# Editing a nanobody against an ArsR-type helix-turn-helix protein

The surface this nanobody covers combines two helical stretches with the C-terminal tail, mixing hydrophobic patches with polar and charged side chains. The target is an HTH arsR-type domain-containing protein from Alphaproteobacteria.

Target: MGCRPSMGSSMQPITPLWEAAEATSVKLRAYAQRQRLMILINLLHGELSVHQLDDATHIGQPALSQQLAMLRSAQLVDSRREAKHVIYSLANDEVRNCVKQIETMFFTA

Starting nanobody: DVQLQASGGGSVQAGGSLRLSCVASQNVSDFSALGWYRQVPGSQRERVALILAREPQVAGSVEGRFTISRDNAKNSIYLQMNNLKPEDSAVYYCRASTLNDYWGQGTQVTVSS

Predicted complex (target, then binder):
Amino acid sequence: MGCRPSMGSSMQPITPLWEAAEATSVKLRAYAQRQRLMILINLLHGELSVHQLDDATHIGQPALSQQLAMLRSAQLVDSRREAKHVIYSLANDEVRNCVKQIETMFFTA
Amino acid sequence: DVQLQASGGGSVQAGGSLRLSCVASQNVSDFSALGWYRQVPGSQRERVALILAREPQVAGSVEGRFTISRDNAKNSIYLQMNNLKPEDSAVYYCRASTLNDYWGQGTQVTVSS
């Protein structure tokens, strides 16, 4: 069985739509994980320290720190140090609006 | 336009209890999040309790003492506060959230030692 598809013959033209869709897909993948969604939804409702996030989400360590690192790398959250605590928040208004739309569409109080 | 009317605050000795109420002008089931926040002068509002995805939760500092609940028939959100401490003194604001945030006018809670 030596047949394999040619990668070159399936090349998609790189149009403005193609570029926008690829960039959007990468960003959406950062949201689309259960633990990351739990973190983001909680941060929609106020800034939280790592301890407070664990209390609200029950994710536990080390998974919570790993998910926070992934969210920060994807520029969905920011952190700052306040005294002995690290405080997390949503990165900007665009992220906040996206998380709010997700909550409104899929969550019930 | 959504209106939230908060009530039930007052003065109480440490160890006492209060029940805050918040009546909404629309069905509380229409919101994606319901909550209570508190604020002391000069500080940011602090999240105290939240109902999200039908799950009530409270801040760690009030766990075991405060309970958030709702009554859909009365379009109301409640905060039951037991074993109150002087550090619980604040203006308490109810919040109902969907695409917009709606806030109650606040109700003062004062706890004496």

All structures and outcomes here are computed predictions, not measurements. Numbering runs sequentially along each chain rather than following an antibody scheme. Each candidate edits the parent, meaning the best nanobody so far.

## Candidate 1

The edit is T to W at position 98 in CDR3, where threonine's backbone hydrogen-bonds to target K100. If I had to sum up the prediction in a word, it'd be worse. No reliable pose emerges, perhaps because this arrangement cannot accommodate an indole.

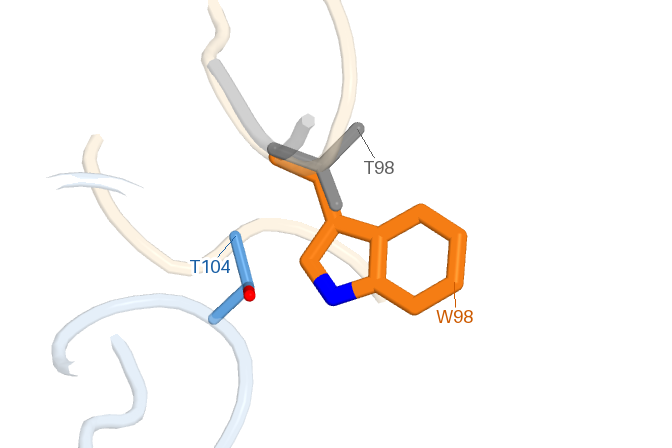
T to W at 98 near target T104, with the old side chain gray, the new one orange and target residues blue. Each close-up shows one of several predicted models, with close polar atoms joined by dashes; the description keeps to bonds found in a majority of the models.

## Candidate 2

This combines S to T at position 32, S to Y at 97 and T to W at 98. S32 in CDR1 hydrogen-bonds to target E103, and the other two bond to target K100. Following these edits, the target is predicted to be bound worse than by the parent. The pose is uncertain, and the tryptophan alone may explain that.

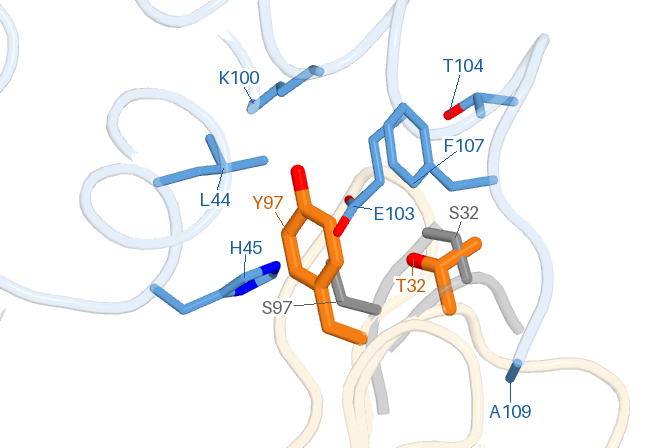
S to T at 32 and S to Y at 97, with target H45, K100 and E103.

## Candidate 3

Next is A to G at position 53 in CDR2. Alanine rests against target F107 and shares a backbone hydrogen bond with T108. The predicted binding call is a loss, with no dependable placement. Glycine removes the methyl group and probably loosens the loop.

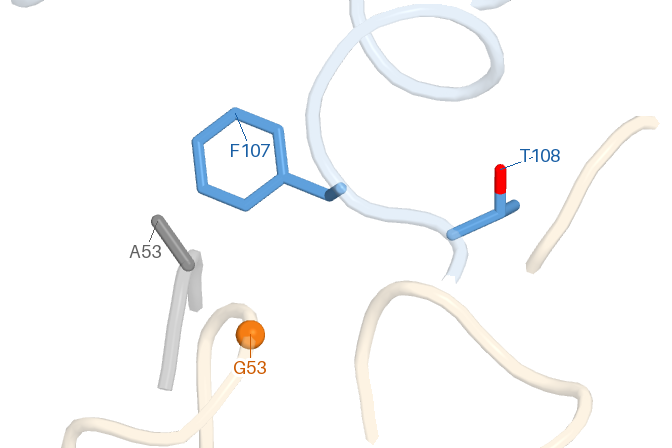
A to G at 53, with target F107 and T108.

## Candidate 4

Here S to T at position 32 stands alone, at the serine bonded to target E103. Note on this edit: predicted binding stays about put. Threonine keeps the hydroxyl and its bond and also touches target T104, while binder A33 settles against target H45, without clear benefit.

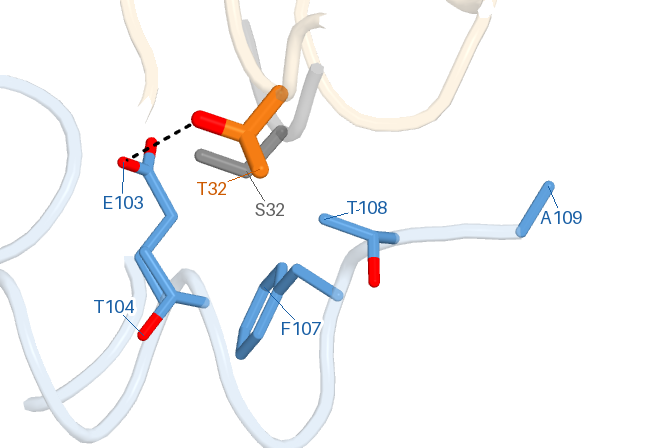
S to T at 32, with target E103 and T104.

## Candidate 5

S to Y at position 97 replaces a serine that hydrogen-bonds to target K100. The change seems to hurt predicted binding. The model finds no convincing pose, possibly because the ring is too large for these surroundings.

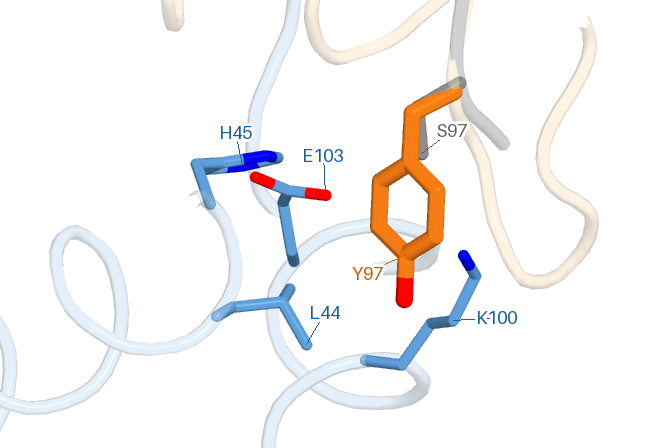
S to Y at 97, overlaid on the parent's pose, with target H45, K100 and E103.

## Candidate 6

The edits are A to V at position 33, L to F at 99 and N to T at 100. A33 grazes target H45, E103 and A109, L99 leans on target T104, and binder N100 brushes target K100. In a word, the prediction is worse. Placement becomes unreliable, and no single edit can be blamed.

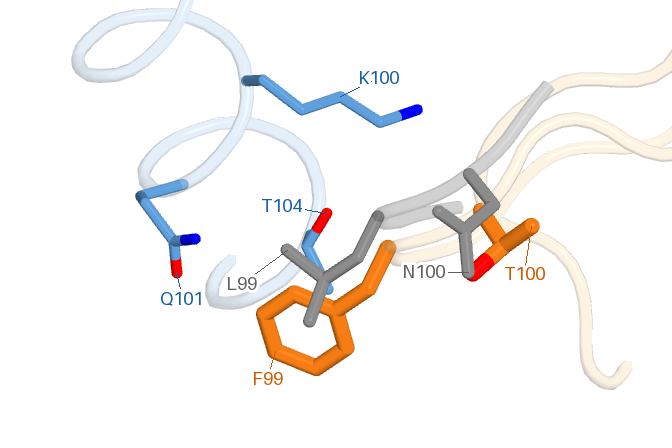
L to F at 99 and N to T at 100, with target K100, Q101 and T104.

## Candidate 7

This takes F to M at position 31, T to L at 98 and L to T at 99. The backbones of F31 and T98 bond to target A109 and K100 respectively, and L99 contacts target T104. Afterward, the target is expected to be bound about as well as by the parent. Both bonds survive, plausibly because they use the main chain. T99 gives up the packing and only skims target K100.

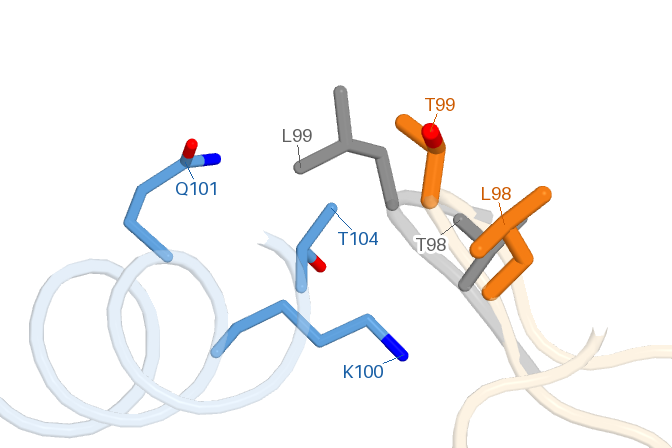
L to T at 99 and T to L at 98, with target K100, Q101 and T104.

## Candidate 8

The edits are F to W at position 31, L to M at 34 and R to N at 54. F31 and R54 make backbone bonds with target A109 and T108 respectively, and L34 sits against A109. The computed call is a loss, without a trustworthy pose. Every edit borders the target's tail, so fit there may suffer.

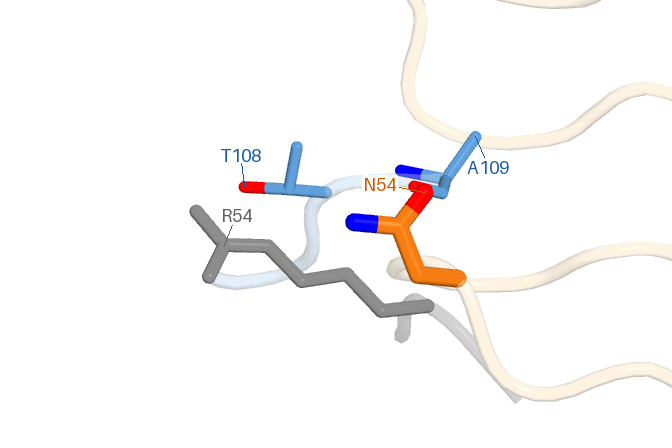
R to N at 54, overlaid on the parent's pose, with target T108 and A109.

## Candidate 9

Now come R to I at position 54, T to Y at 98 and N to D at 100. R54's backbone bonds to target T108 and T98's to target K100, which binder N100 also grazes. Note on this set: predicted binding goes down. The complex is poorly defined, and the contacts don't reveal why.

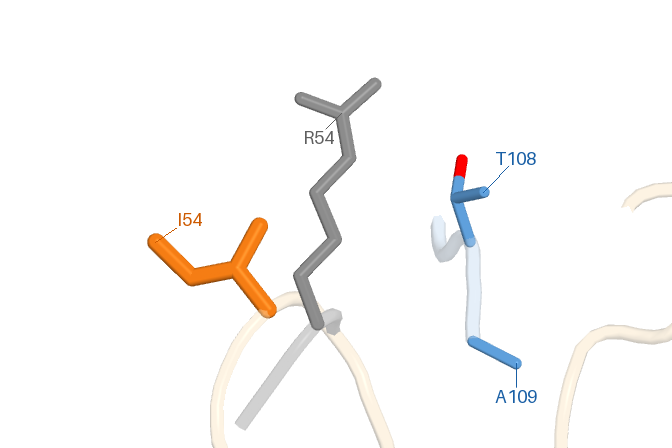
R to I at 54, overlaid on the parent's pose, with target T108 and A109.

## Candidate 10

This combines S to L at position 29, L to F at 52 and T to I at 98. S29 has no lasting target contact, L52 lies against target I41, and T98 has its backbone bond to target K100. The combination seems to hurt modelled binding, leaving the pose unresolved. Crowding near I41 is one untested explanation.

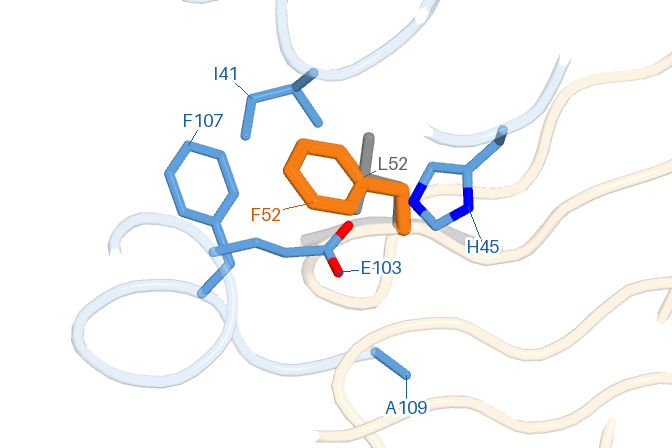
L to F at 52, overlaid on the parent's pose, with target I41, H45 and F107.

## Candidate 11

V to I at position 28 alters a CDR1 residue with no consistent target contact. My one-word summary of the prediction is neutral. Isoleucine also stays clear of the target, which probably explains it, although binder R54 picks up a backbone bond with target A109.

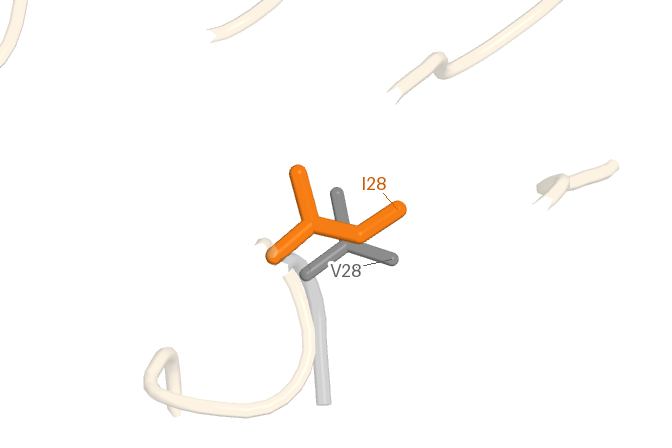
V to I at 28, with no target residue close enough to draw.

## Candidate 12

L to S at position 99 removes the leucine resting on target T104. Following this edit, the target is predicted to be bound about as well as before. Serine only brushes target K100 and T104, so leucine's packing apparently contributes little.

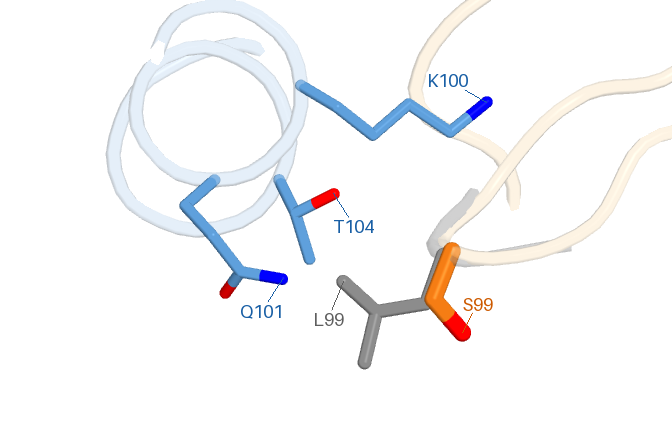
L to S at 99, with target K100, Q101 and T104.

## Candidate 13

The edits are A to Y at position 53, S to Y at 97 and L to S at 99. A53 contacts target F107 and T108, S97 bonds to target K100, and L99 touches target T104. The predicted binding call is a large gain, and this becomes the parent.

The pose shifts. Y53 lies against target I41, E103 and F107, Y97 meets target H45, and both hydrogen-bond to E103. S99 remains peripheral. Binder A33, L52 and E55 gain contacts with target H45, N42 and H58 respectively, while binder R47 loses its bonds to N42.

Tyrosine plausibly suits this patch by covering nonpolar surface while donating a hydrogen bond to glutamate. Alone, Y97 fared worse and S99 was neutral, so Y53 looks important, but it is never tested separately.

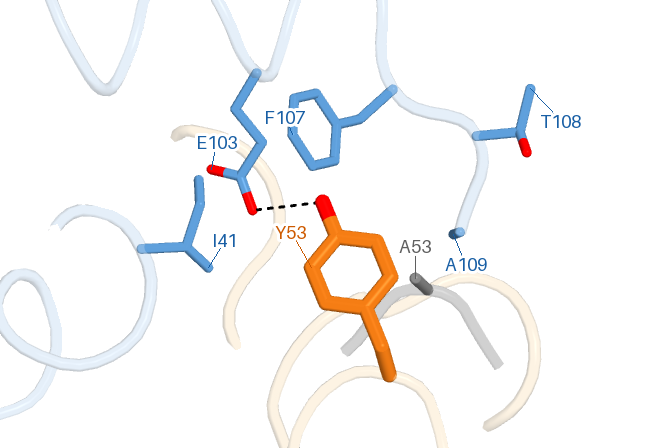
A to Y at 53, with target I41, E103 and F107.

## Candidate 14

On the new parent, the edits are A to Y at position 33, L to S at 52 and R to W at 54. A33 contacts target H45, L52 spans target I41, N42 and H45, and R54 grazes target A109. Note on this trio: predicted binding drops sharply. No credible pose remains, perhaps through crowding at 33 or lost packing at 52.

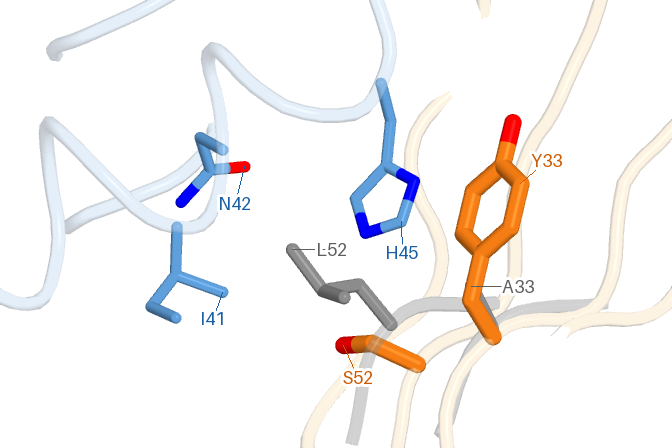
A to Y at 33 and L to S at 52, overlaid on the parent's pose, with target I41, N42 and H45.

## Candidate 15

This takes A to P at position 33, L to I at 52 and Q to K at 57. A33 and L52 both touch target H45, and Q57 hydrogen-bonds to target N42. These changes seem to hurt predicted binding badly, and placement is uncertain. Proline could distort CDR1, or the other edits could upset the fit around N42.

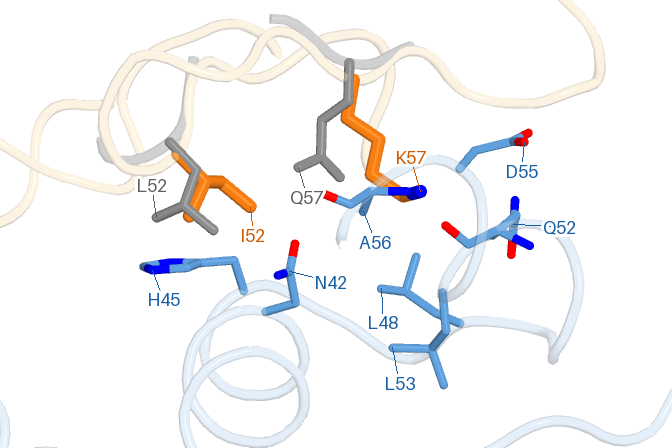
L to I at 52 and Q to K at 57, overlaid on the parent's pose, with target N42 and H45.

## Candidate 16

T to W at position 98 returns, now on a parent whose threonine has no persistent target contact. Summed up, the prediction is far better, and this becomes the parent. W98 spreads across target E103, T104, F107 and A109. The same edit hurt in candidate 1, so the shifted pose probably lets the broad indole reach this surface.

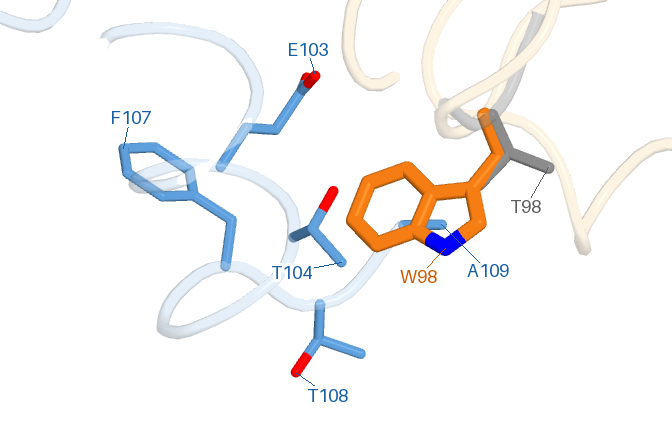
T to W at 98, with target E103, T104, F107 and A109.

## Candidate 17

The edits are S to T at position 32, Y to S at 97 and S to L at 99. S32 and Y97 bond to target E103, Y97 also lies against target H45 and K100, and S99's backbone bonds to K100. Following these edits, the target is predicted to be bound far worse.

Those bonds disappear. T32 touches target A109, S97 merely skims H45, and L99 returns to target T104. Binder Y53 loses target I41 and A109, and W98 loses F107. The swaps at 32 and 99 were neutral on the starting design, making the missing tyrosine the likeliest cause, though it isn't isolated.

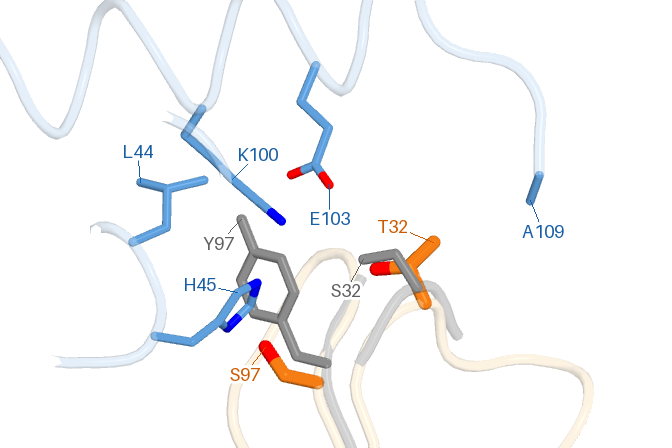
Y to S at 97 and S to T at 32, with target H45, K100, E103 and A109.

## Candidate 18

R to G at position 95 removes a CDR3 arginine that hydrogen-bonds to target H45. The computed binding call is a large loss, with no settled pose. Glycine cannot make that side-chain bond and may also leave the loop's base too flexible.

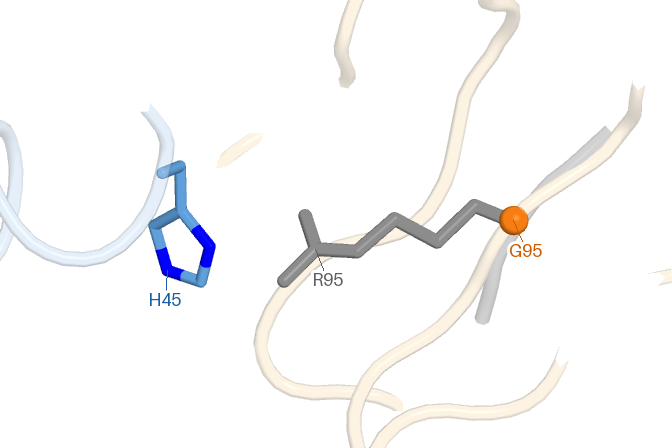
R to G at 95, overlaid on the parent's pose, with target H45.

## What this target wants

The best design is candidate 16, carrying Y53, Y97, W98 and S99. Its modelled interface is confident, and it is predicted to bind far better than the start.

Final nanobody: DVQLQASGGGSVQAGGSLRLSCVASQNVSDFSALGWYRQVPGSQRERVALILYREPQVAGSVEGRFTISRDNAKNSIYLQMNNLKPEDSAVYYCRAYWSNDYWGQGTQVTVSS

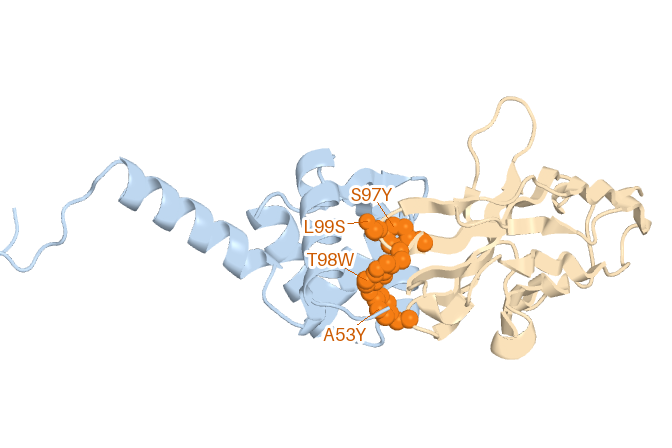
The final complex, with the target pale blue, the binder pale orange and changed side chains as orange spheres.

The predictions favor aromatics working together: tyrosines at binder positions 53 and 97, covering target I41, F107 and H45 while bonding to E103, and tryptophan at 98 over T104, F107 and A109. Binder S32 adds a hydroxyl for E103, and S99 contributes through its backbone.

Around target H45 and N42, they favor keeping the binder's arginine at 95, small alanine at 33, leucine at 52 and glutamine at 57, although the last three were only changed in combinations. They argue against glycine at 53 or 95, and against adding Y97 or W98 alone to the starting design, where neither appears to have the support it needs.